# A helical minibinder on the yisR regulator

The starting design is a 94-residue helical minibinder that rests two of its helices against a putative HTH-type transcriptional regulator, yisR, from Cytophagales. The target sequence may represent just one domain of the protein.

Target: MKPELERGITNLATASFKAFRLCQPAFESHWHYHPELELVYFARGKGVRFIGDAISLYDEGSLFLIGESLPHTFVSYADEQGELVEAYCIQFPPNLLDSFAECKPLAAFFESARCGLSFPNPAAVLVTLLKETVHQTGTAALVRLIELLDRLSNVPEREPILQQAYQRHAVMTGAATRIRTAVDYINTHYQRPVSLQEIAHACHFSPNAFCRWFRQHMGVTFVDYLNKVRLTHVCQLLTATDLPISQIATQAGFDNISTLNRLFQARLGTSPGKYRAGVLRQ

Starting binder: DEERERLERRVREGFRIFVEFLRRNRRNPRLRRRLFNAFFQQMNQFLDEYGDDLREFFRELARRLRERNNESYVDELVRRMEELLRFREEERRR

All the structures here are predictions, and effects on binding are judged from those models rather than measured.

The binder covers a hydrophobic strand surface formed by the target's V48, F50, I55, L57 and V75, with Y77 alongside. Helix 1 lays I17, F18 and F21 on this patch, and helix 2 adds L31, L35, A38 and F39. Further along helix 2, the binder's Q41, Q42, Q45 and F46 meet target loops around W31, G52, D53 and P71, while its D48 and Y50 reach the target's H217 and H169. The binder's L7 and R10 also touch target D53.

Each mutant is built on the best design so far, the incumbent, and compared with it. Changes always refer to the binder.

## The strand surface and the turn at target D53

The first mutant, L31V+L35W+Q42L, ranks far worse than the starting design, which stays in place. No reliable pose emerges, so only the old contacts can guide us. Binder L31 leans on target Y77, and binder L35 fits against target V48, F50 and V75. Binder Q42 lies against the target's W31, F50 and I55 and hydrogen bonds to the backbone of G52 and A54. Valine shortens the first contact, tryptophan may crowd the second, and leucine cannot make the hydrogen bonds. Any of these could be responsible.

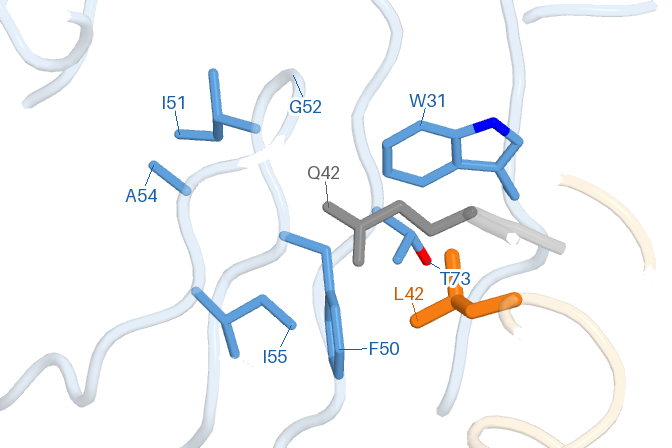
Q42L beside target W31, F50, G52, A54 and I55, with the old side chain in gray, the new one in orange and target residues in blue. Each close-up shows one of several predicted models, with close polar atoms joined by dashes; the text counts only contacts that most of the models share.

R10S ranks better and becomes the incumbent. The arginine on helix 1 forms a salt bridge with target D53, and the serine replaces it with a hydrogen bond to the same residue. A short polar group may fit here more easily than a long, flexible one, although the contacts alone do not say why giving up a salt bridge should help.

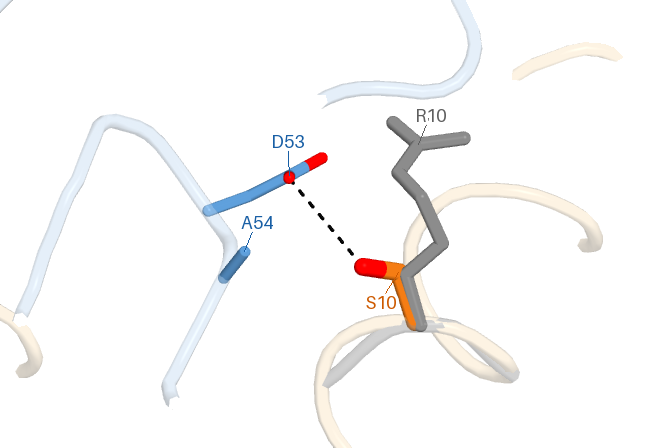
R10S near target D53 and A54, with the old binder laid onto the new pose.

With F46H, the design ranks far worse, and the phenylalanine stays. This helix 2 ring rests against target G52 and D53, where the glycine leaves the backbone open to a flat side chain. Histidine is also flat, but smaller and more polar, and may cover the turn less well. That remains an inference, because the mutant cannot be placed on the target with confidence.

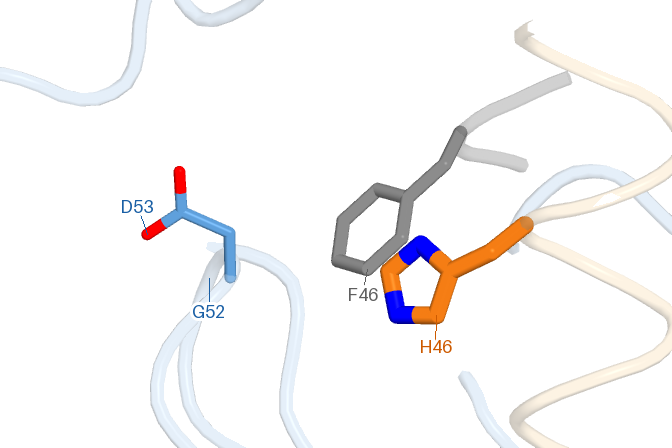
F46H next to target G52 and D53.

## Helix 2 over target F50

R24Q+A38Q+F46H also ranks far worse and is dropped. Again the model finds no convincing arrangement. In the incumbent, binder R24 has no lasting contact with the target, while binder A38 sits directly on target F50. Since F46H causes a large setback by itself, this mutant says little about the other two changes.

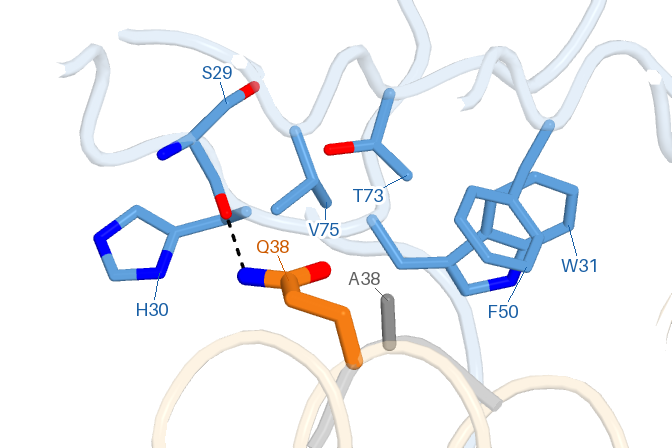
A38Q, one of this mutant's changes, among target S29, H30, W31, F50, T73 and V75.

Taken alone, A38Q ranks far below the incumbent, so alanine is retained. Its methyl group lets helix 2 lie close over target F50. Glutamine brings a longer chain and an amide that needs polar partners, and the absence of a trustworthy pose is consistent with there being too little room for it.

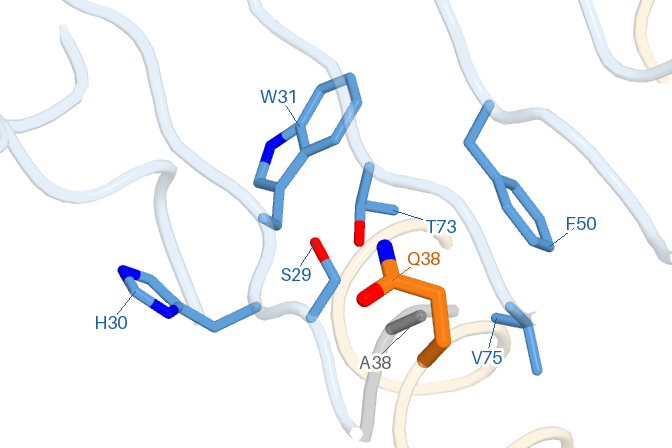
A38Q as a single change, with target S29, H30, W31, F50, T73 and V75 around it.

## The rim around target W31

E20R+Q45W+Y50R ranks better, and all three changes are carried forward. Binder position 20 makes no persistent target contact as either residue. Binder Q45 touches and hydrogen bonds to target W31, whereas the tryptophan spreads across the target's W31, Y33, P71 and R180 and hydrogen bonds to Y166. Binder Y50 has no stable contact in the serine-bearing incumbent, but its replacement arginine lies against target H169. Elsewhere, binder R6 picks up target Q164, and binder R34 gains target V75 and a hydrogen bond to the F27 backbone. A broad indole is a natural partner for aromatic and proline rings, but this mutant cannot apportion the credit.

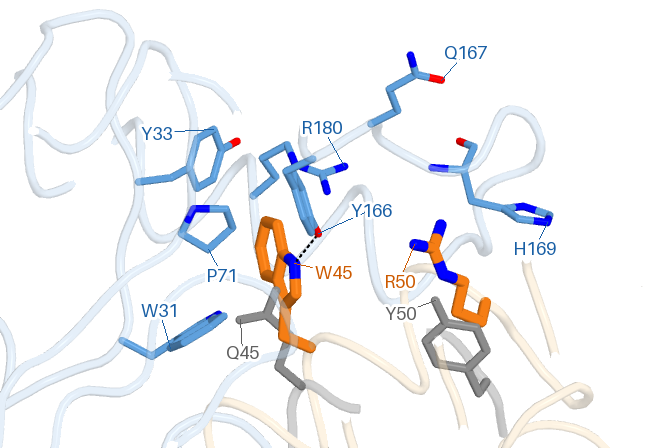
Q45W and Y50R with target W31, Y33, P71, Y166, H169 and R180.

L54H improves the ranking again and gives the new incumbent. The position is on helix 3, and neither side chain holds a contact with the target, so the effect is presumably indirect. Binder Q42 now touches target D53, and binder W45 settles onto target G52 and D53. In exchange, the binder loses the R6 contact with target Q164 and the hydrogen bonds from S10 to target D53 and from W45 to target Y166. A small adjustment in how the helices sit could account for this, though the contacts do not establish the cause.

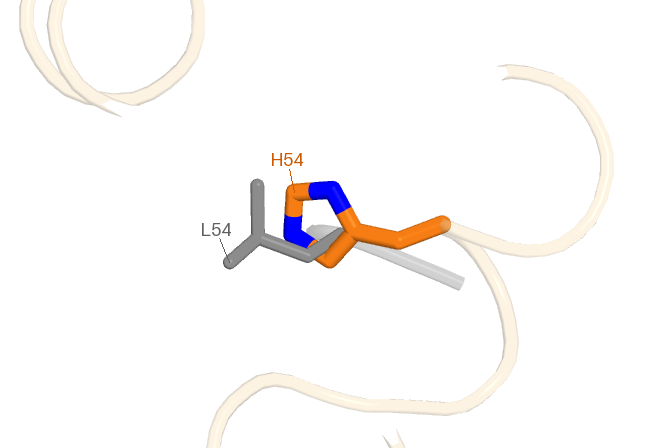
L54H, with no target residue close enough to be drawn.

The combination E8I+Q42L+E49F ranks far worse and is not kept. It yields no dependable model of the complex. In the incumbent, binder E8 has no regular target partner, and binder E49 only grazes target V171 and M172. Binder Q42 has much more to lose, with four packing partners and its hydrogen bonds to the target backbone at G52 and A54. Both mutants containing Q42L fall a long way, which casts suspicion on removing the amide, but neither tests it alone.

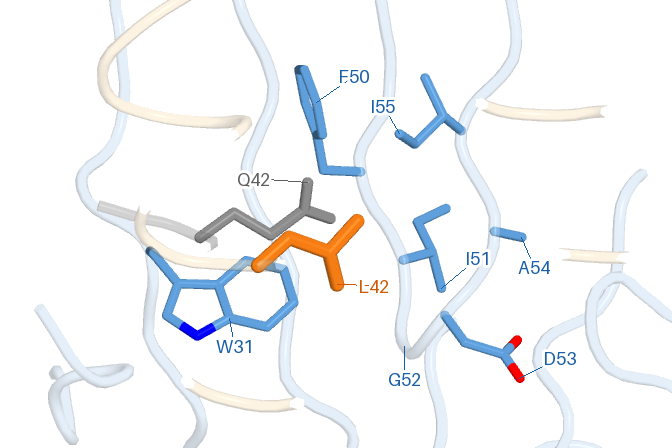
Q42L against target W31, F50, G52, D53, A54 and I55.

## The start of helix 1

E3A leaves the ranking about the same, and the incumbent keeps its glutamate. Neither residue engages the target consistently. The charge at this end of helix 1 appears to matter little for predicted binding.

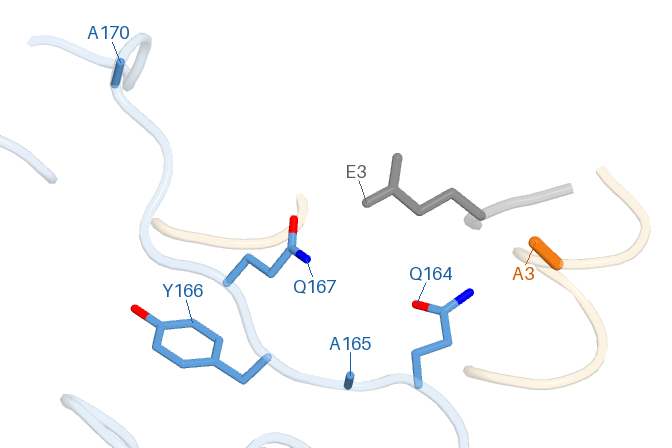
E3A in the neighborhood of target Q164, Y166, Q167 and A170.

## The central faces of helices 1 and 2

A38R+Q41M+R50F ranks far worse, leaving the incumbent unchanged. Binder R38 keeps the alanine's contact with target F50, reaches T73 and V75, forms a salt bridge with E28 and hydrogen bonds to the S29 backbone. It also brings its positive charge close to target K228. Binder M41 still touches target W31 and adds M218, but cannot make glutamine's hydrogen bond to the W31 backbone. Binder R50, which in this incumbent forms a salt bridge with target D53, becomes a phenylalanine with no sustained contact. Binder L7 loses target D53 as well.

The new contacts evidently do not compensate. Together with A38Q, this suggests a preference for a small residue at binder position 38, though the two lost polar interactions could also explain the drop.

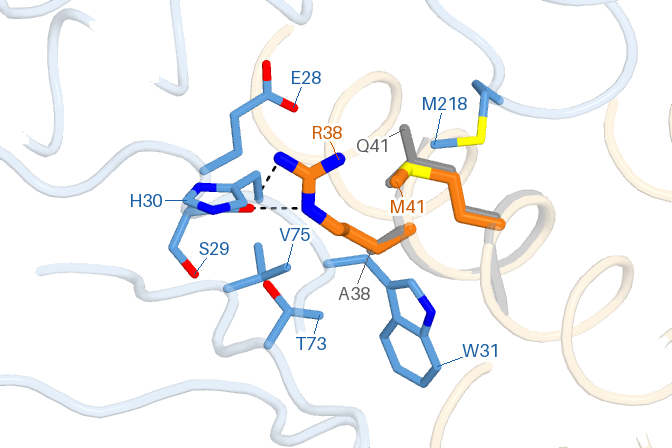
A38R and Q41M near target E28, S29, W31, T73, V75 and M218, with the old binder laid onto the new pose.

G14I drops the design far down the ranking, so glycine remains. The glycine on helix 1 only brushes target I55, and isoleucine makes real contact with it. Binder I17 gains target V48 and I55, and binder R34 gains a salt bridge with target E28. However, three established contacts disappear: binder L7 with target D53, binder F21 with target L57, and binder W45 with target G52. What looks like a gap to fill may be the clearance that lets both helices seat properly.

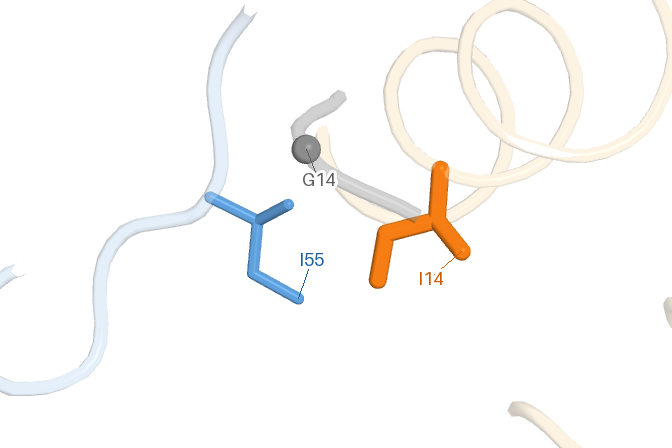
G14I facing target I55, with the old binder laid onto the new pose.

## Around target P71 and D53

The mutant W45H ranks far worse, and tryptophan is kept. Histidine preserves contact with target W31 and P71, touches P3 and Y166, and hydrogen bonds to Y166. It no longer covers target G52 and D53. This single change shows that the tryptophan matters in the incumbent, probably because its larger ring spans the W31 side and the turn at once. A new hydrogen bond does not appear to replace that coverage.

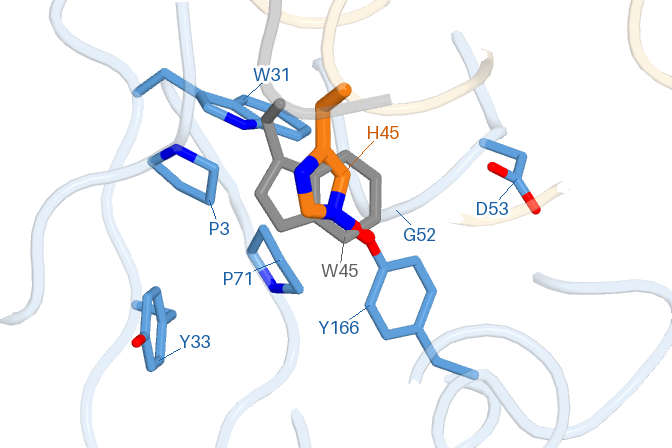
W45H among target P3, W31, Y33, G52, D53, P71 and Y166.

L7A ranks roughly level with the incumbent and is not adopted. The leucine on helix 1 lies against target D53, which alanine scarcely reaches. This peripheral contact seems dispensable, so its loss in earlier mutants is unlikely to explain their decline by itself.

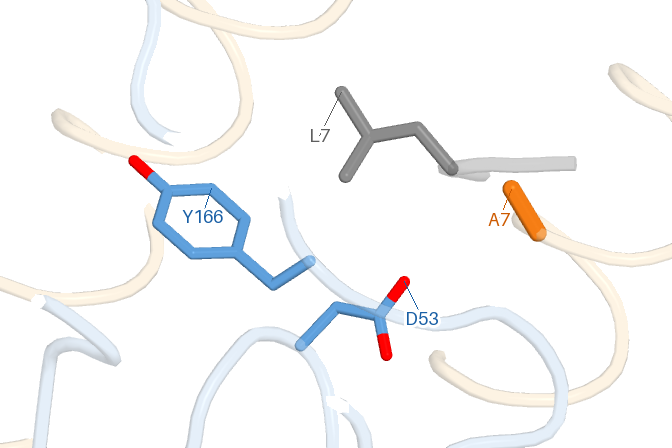
L7A beside target D53 and Y166.

For E49P, the ranking is far worse, and the incumbent stands. The glutamate makes only glancing contact with target V171 and M172, and proline makes none that lasts. The larger effect is a shift in the pose: binder W45 leaves target G52 and D53, and binder R50 loses its salt bridge to target D53. Proline lacks a backbone amide hydrogen and restricts the chain, so it probably distorts this part of helix 2 and displaces its neighbors.

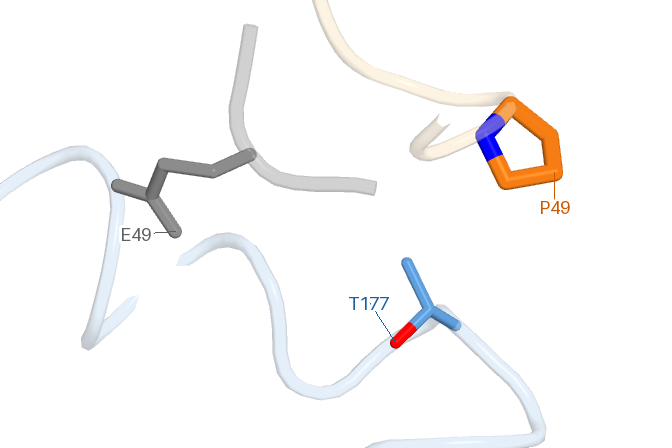
E49P near target T177, with the old binder laid onto the new pose.

## The whole interface

The best design carries R10S+E20R+Q45W+Y50R+L54H. It ranks far better than the starting design, and its interface is predicted with confidence.

Final binder: DEERERLERSVREGFRIFVRFLRRNRRNPRLRRRLFNAFFQQMNWFLDERGDDHREFFRELARRLRERNNESYVDELVRRMEELLRFREEERRR

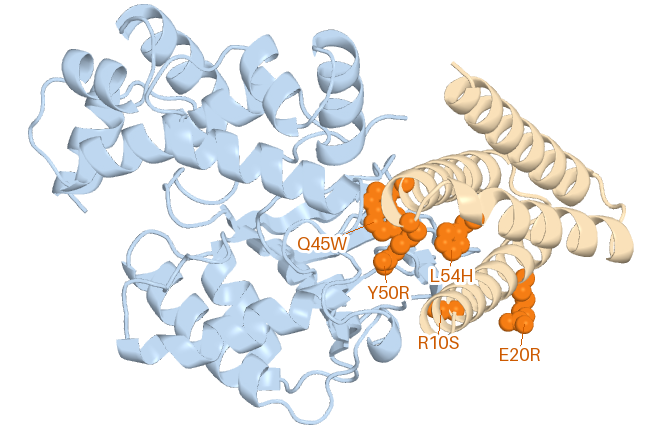
The final complex, with the target in pale blue, the binder in pale orange and the side chains that differ from the start as orange spheres.

The predictions favor a binder that covers the target's strand surface with close-fitting hydrophobic residues. The binder's I17, F18, F21, L31, L35 and F39 do this, though none is tested individually. Among them, the models favor keeping glycine at binder position 14, opposite target I55, and alanine at 38, over target F50.

At the neighboring loops, the preference is for large aromatic rings, with binder W45 spanning target W31, P71 and the G52–D53 turn, and binder F46 against D53. Polar contacts complete the modelled interface: binder Q41, Q42 and R34 hydrogen bond to the target backbone, binder D48 bonds to target H217, and binder R50 pairs with target D53. Serine at binder position 10 and histidine at 54 are also favored, although neither holds a steady target contact in the final model. Positions 3 and 7 tolerate alanine.

The predictions argue against added bulk at binder positions 14 and 38, histidine in place of the rings at 45 and 46, and proline at 49. Less certainly, they discourage replacing the hydrogen-bonding glutamines at 41 and 42 with nonpolar side chains.